The target is a group 1 truncated hemoglobin from Alphaproteobacteria: MSLYDAVGGDAAVNAAVDLFYEKVLADPILIPFFEGVNMDGQSAKQKAFFTTIFKGDTAGADAYMRRAHKGLVDNKGLSDPHFNAVAGHLQATLQELEVPADLITQIMGAAAGLKNAVLNR

The starting design is a 66-residue minibinder: ERELTREEFKELLEKEQEKFLKENTDPEVREFDKMIYRTFRELGENTPEKDLRKALKAYQDKLSFL

The site centers on target residues D40 to H69. The binder's second helix lies across target A48, T52 and Y64, its third helix meets target D40 to K45, and its C-terminal tail reaches the hydrophobic residues around target H69. All structures and outcomes here are computed, and no binding has been measured. Each step edits the current lead, initially the starting design.

## Step 1: K62S+S64N

K62S+S64N greatly weakens the predicted interaction. In the current lead, binder K62 hydrogen-bonds through the backbone to target K45, and binder S64 bonds to target Q42 and Q46. The variant cannot be placed reliably, leaving the cause open.

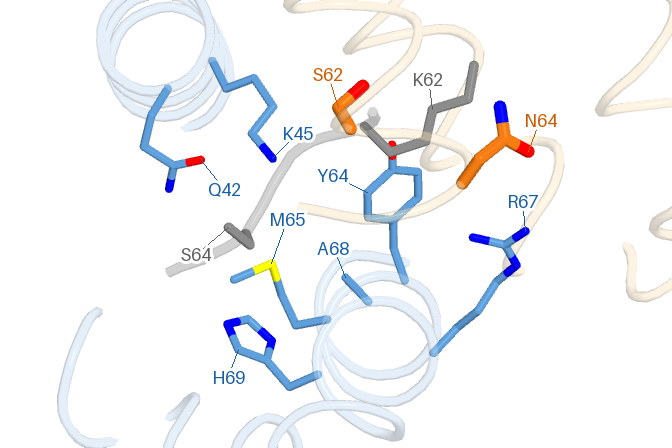
K62S+S64N overlaid on the earlier pose near target Q42, K45 and H69, with old side chains gray, new ones orange and target residues blue. Throughout, dashed lines are the polar contacts of just the one model drawn; the text counts only contacts that most of the models share.

## Step 2: F32Y+S64E

For this binder, F32Y+S64E hinders predicted binding. Binder F32 sits against target F49, I53 and Y64, where a hydroxyl may be costly to bury. The new charge in the tail could also be responsible, and no dependable pose settles the matter.

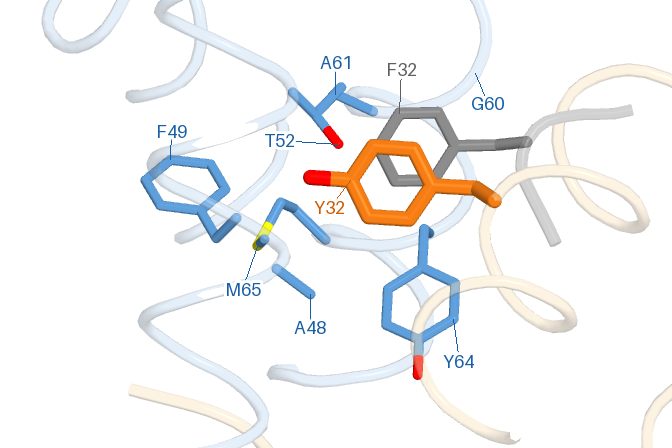
F32Y beside target F49, T52 and Y64.

## Step 3: E28F+D33L

The computed consequence of E28F+D33L is a large loss. Both original helix 2 residues only graze the target, E28 at target G60 and A63, and D33 at target Y64. Such light contacts do not explain the result, and the variant's placement is uncertain.

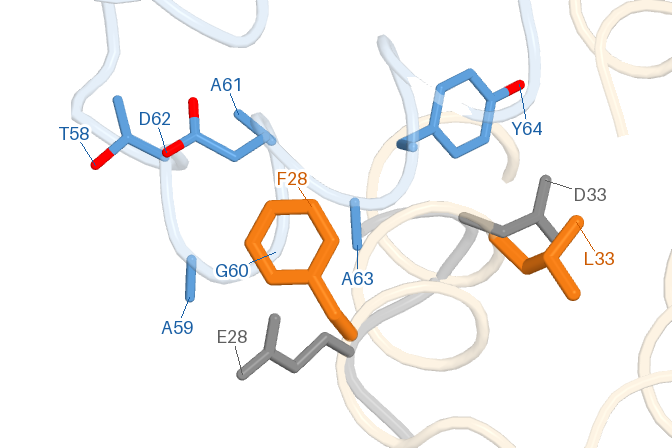
E28F+D33L overlaid on the earlier pose near target G60, A63 and Y64.

## Step 4: K54L+D61E

For K54L+D61E, the predicted verdict is neutral. On helix 3, position 54 trades its salt bridge with target D40 for simple packing, while position 61 loosens its contact with target K45. The salt bridge thus appears dispensable here, and the current lead is kept.

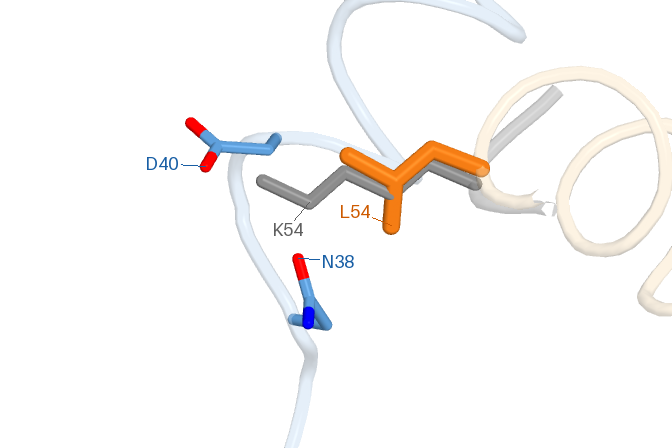
K54L beside target N38 and D40.

## Step 5: M35F+F65W

M35F+F65W can be called a major setback for predicted binding. Binder M35 rests on target loop residues D57 and A59, and binder F65 fits among target M65, H69, F83 and V86. Either larger ring might crowd its site, although there is no reliable pose to show it.

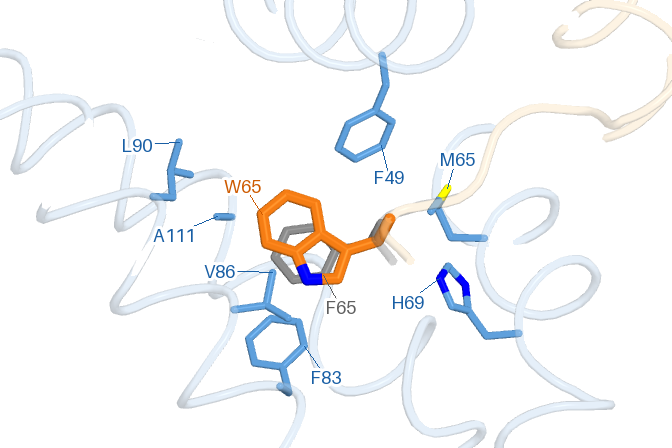
F65W among target M65, H69, F83 and V86.

## Step 6: N24E+L66I

N24E+L66I greatly strengthens the modelled interaction and becomes the current lead. In the loop before helix 2, E24 replaces a hydrogen bond to target R67 with a salt bridge. At the terminus, I66 lies against target Q46, whereas L66 reached target F34, L72 and V86, and binder L63 shifts from target K45 toward R67. Charge pairing, the resettled tail or both may account for the gain.

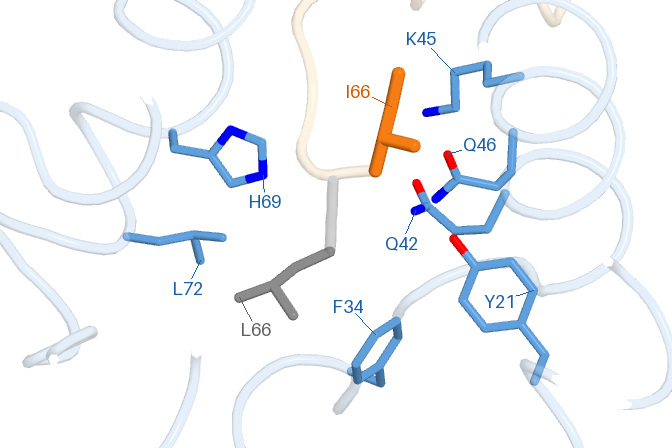
L66I near target F34, Q46 and L72.

## Step 7: F32N+M35Y

F32N+M35Y is expected to hinder binding severely, and the variant finds no convincing pose. A small, polar asparagine probably cannot replace the binder's F32 ring against target F49, I53 and Y64, though tyrosine beside the target's D57 loop may also contribute.

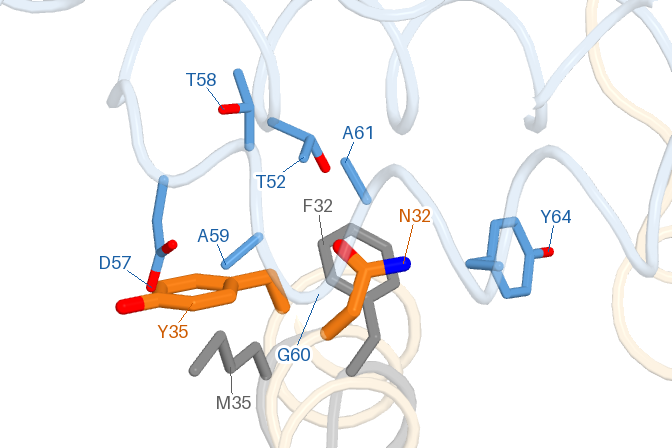
F32N+M35Y near target T52, D57 and Y64.

## Step 8: L43M+A55L

L43M+A55L brings a large predicted gain, and both edits are carried forward. On helix 2, M43 keeps leucine's contact with target A48 and extends to A44, which binder L55 now brushes from helix 3. Binder I36 also gains target Y64, and I66 gains target F33. Fuller nonpolar coverage of the target's small alanines is a plausible reason, though neither edit is isolated.

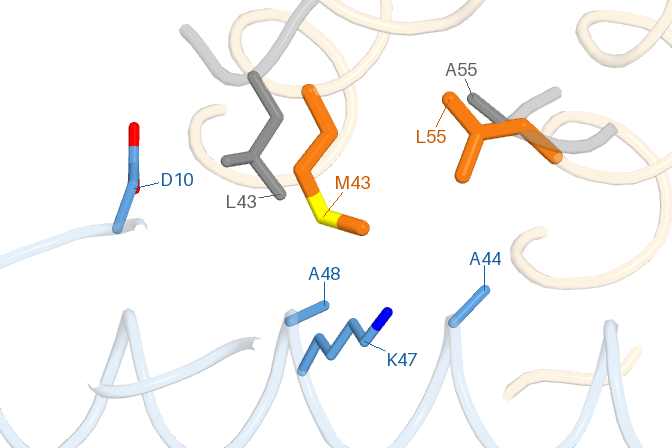
L43M+A55L beside target A44, K47 and A48.

## Step 9: I36Q+M43R

The computed verdict on I36Q+M43R is neutral, so the current lead stands. On helix 2, Q36 gives up packing against target A48 and F49 for a hydrogen bond to T52. Binder R43 leaves the target's alanines for a salt bridge with its D10 and a hydrogen bond to its N14. The polar contacts may offset the lost packing.

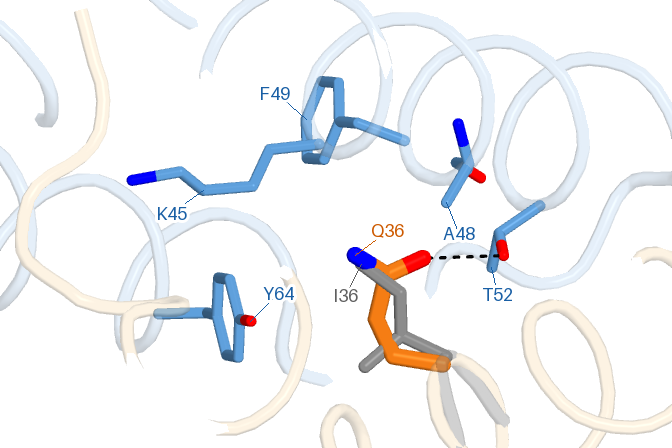
I36Q near target A48, F49, T52 and Y64.

## Step 10: M35I+F40Y

M35I+F40Y is best described as neutral for predicted binding and is not retained. Binder I35 covers target D57 and A59 as methionine does, while Y40 keeps target A48 but loses K45. Largely preserved packing probably explains the tolerance.

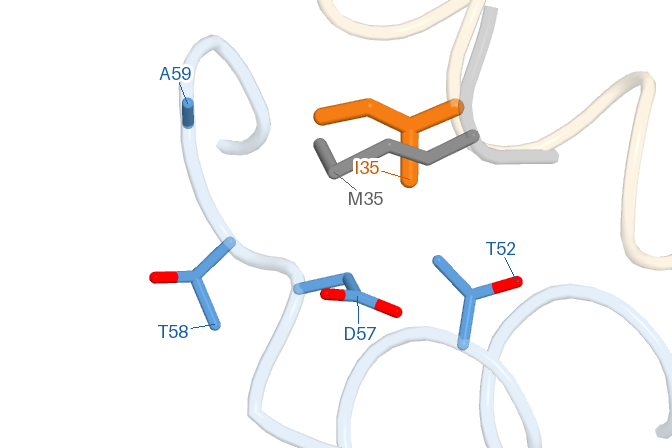
M35I beside target D57 and A59.

## Step 11: A58M+S64R

A58M+S64R sharply weakens the predicted interaction. On helix 3, M58 presses against target D40, G41 and A44, a surface that alanine only skims. However, binder R64 lacks the backbone bond to target K45, and F65 loses target Q46 and F49. The disturbed tail may outweigh the added packing.

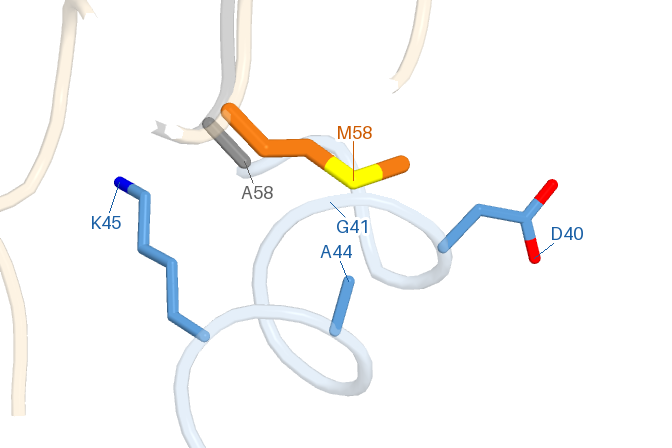
A58M beside target D40, G41 and A44.

## Step 12: I36Q+L63P

In this design, I36Q+L63P strongly hinders modelled binding. Binder Q36 again exchanges packing for a bond to target T52, while P63 contacts target K45 in place of Y64, R67 and A68. Since I36Q is tolerated in step 9, suspicion falls on proline's constrained backbone, although M43R may have compensated there.

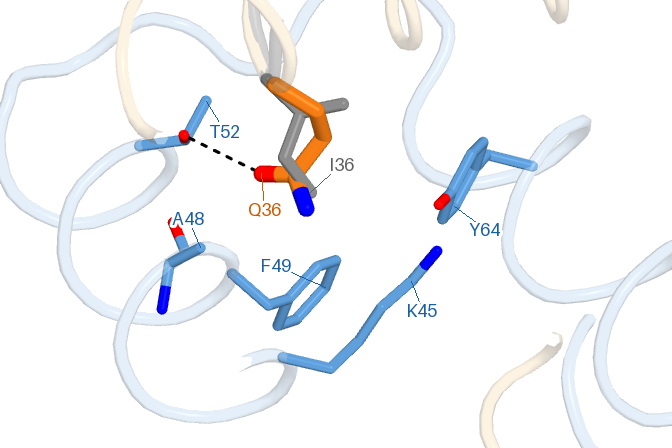
I36Q beside target A48, F49 and T52.

## Step 13: L63I+F65L

The predicted consequence of L63I+F65L is a loss. Binder I63 leaves target R67 and A68 for K45 and F49, and the smaller L65 no longer packs against target K45, Q46 or A68. The tail gains backbone hydrogen bonds, which apparently do not make up for the altered side-chain fit.

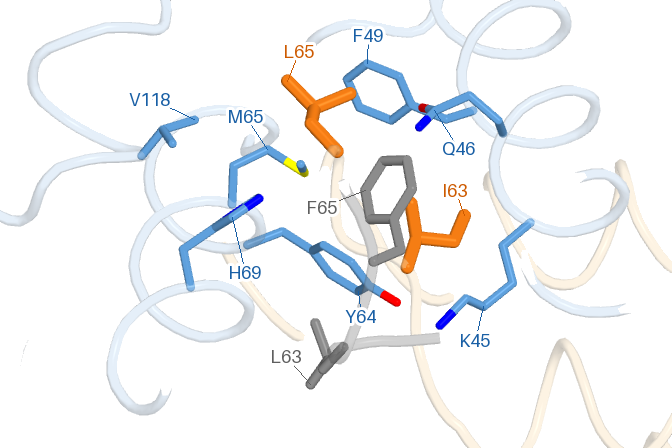
L63I+F65L near target F49, Y64 and H69, with the old binder overlaid on the new pose.

## Step 14: I36V+A58Q

For I36V+A58Q, the computed verdict is a heavy loss. Valine may fall short of target A48, F49 and Y64, which binder I36 reaches, and glutamine may crowd target G41 and A44. Without a trustworthy pose, both ideas remain conjecture.

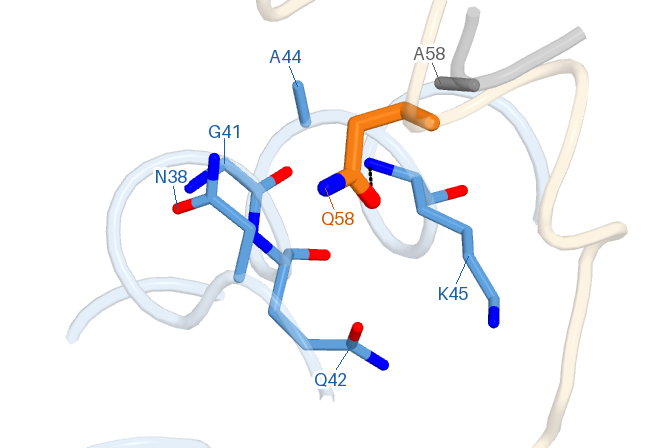
A58Q near target G41, A44 and K45.

## Step 15: F32L+I36Q

F32L+I36Q counts as a large loss for predicted binding. Binder L32 retains target G60 and Y64 but loses the rest of the ring's patch, including F49, T52 and I53. Binder Q36 makes only glancing contacts. Together, the edits seem to hollow out the hydrophobic center of the interface.

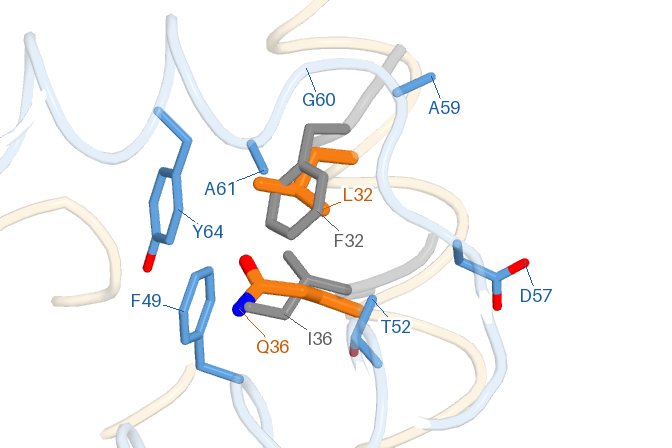
F32L+I36Q near target F49, T52, G60 and Y64.

## Step 16: I36L+A58W

I36L+A58W weakens the modelled interaction. Binder L36 loses target F49, and although W58 lies against target D40, G41 and A44, binder K54 loses its salt bridge to D40. As in step 11, added contact at position 58 comes with no net benefit.

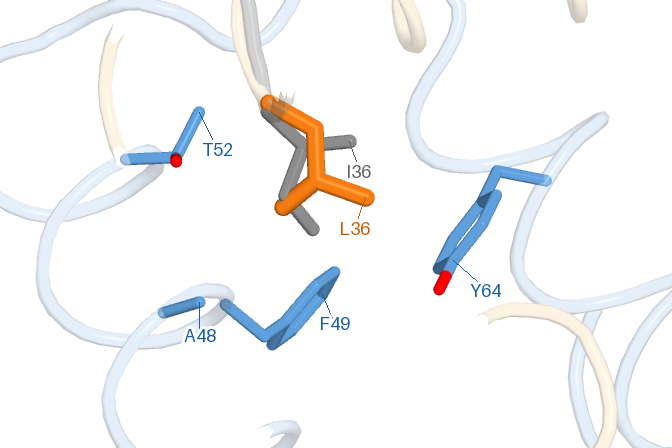
I36L beside target A48, F49 and Y64.

## Step 17: M35A+S64N

M35A+S64N helps predicted binding and becomes the current lead. Binder A35 keeps target D57 but releases A59, and binder N64 preserves the backbone bond to target K45. Binder D61 gains a salt bridge with that lysine, so the benefit may be indirect. S64N also appears in step 1, suggesting that the loss there reflects K62S or the earlier arrangement of the tail.

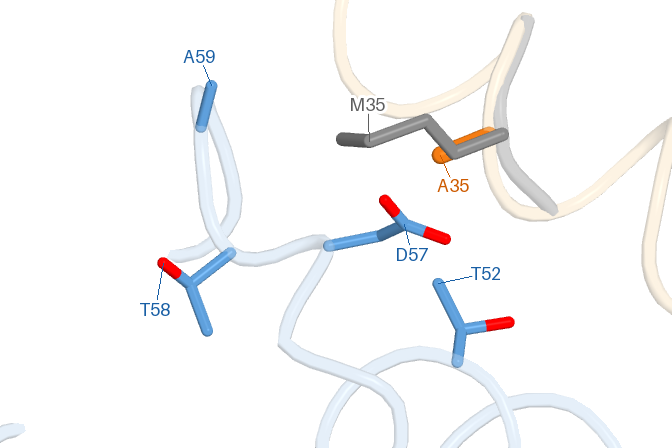
M35A beside target D57 and A59.

## What the target asks of a binder

The best design overall carries N24E+M35A+L43M+A55L+S64N+L66I and is predicted to bind far better than the start: ERELTREEFKELLEKEQEKFLKEETDPEVREFDKAIYRTFREMGENTPEKDLRKLLKAYQDKLNFI

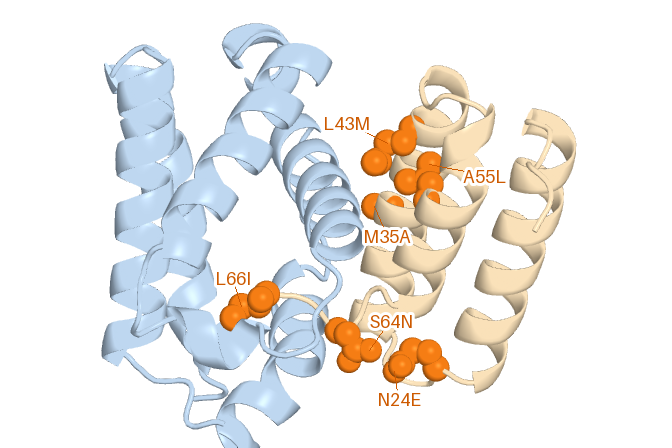
The final complex, with the target pale blue, the binder pale orange and side chains that differ from the start as orange spheres.

The predictions favor a hydrophobic center on binder helix 2, with phenylalanine at 32 against target F49, I53 and Y64, and isoleucine at 36 beside target A48 and F49. Methionine at 43 and leucine at 55 are favored as a pair near the target's alanines. In the binder's tail, the preference is for L63 against target Y64, R67 and A68, aromatic F65 against target F49, M65 and H69, and I66 against target F33, F34 and L72.

Around this center, the favored design uses complementary charges: binder E24, E42, K54 and D61 meet target R67, K55, D40 and K45, respectively, although the K54 bridge appears optional. Binder T39 adds a hydrogen bond to target T52.

The predictions disfavor variants that replace binder F32, L63 or F65, enlarge A58, put an aromatic ring at 35 or a charge at 64, or make E28 and D33 hydrophobic. Because every step pairs two edits, each single-position preference remains an inference.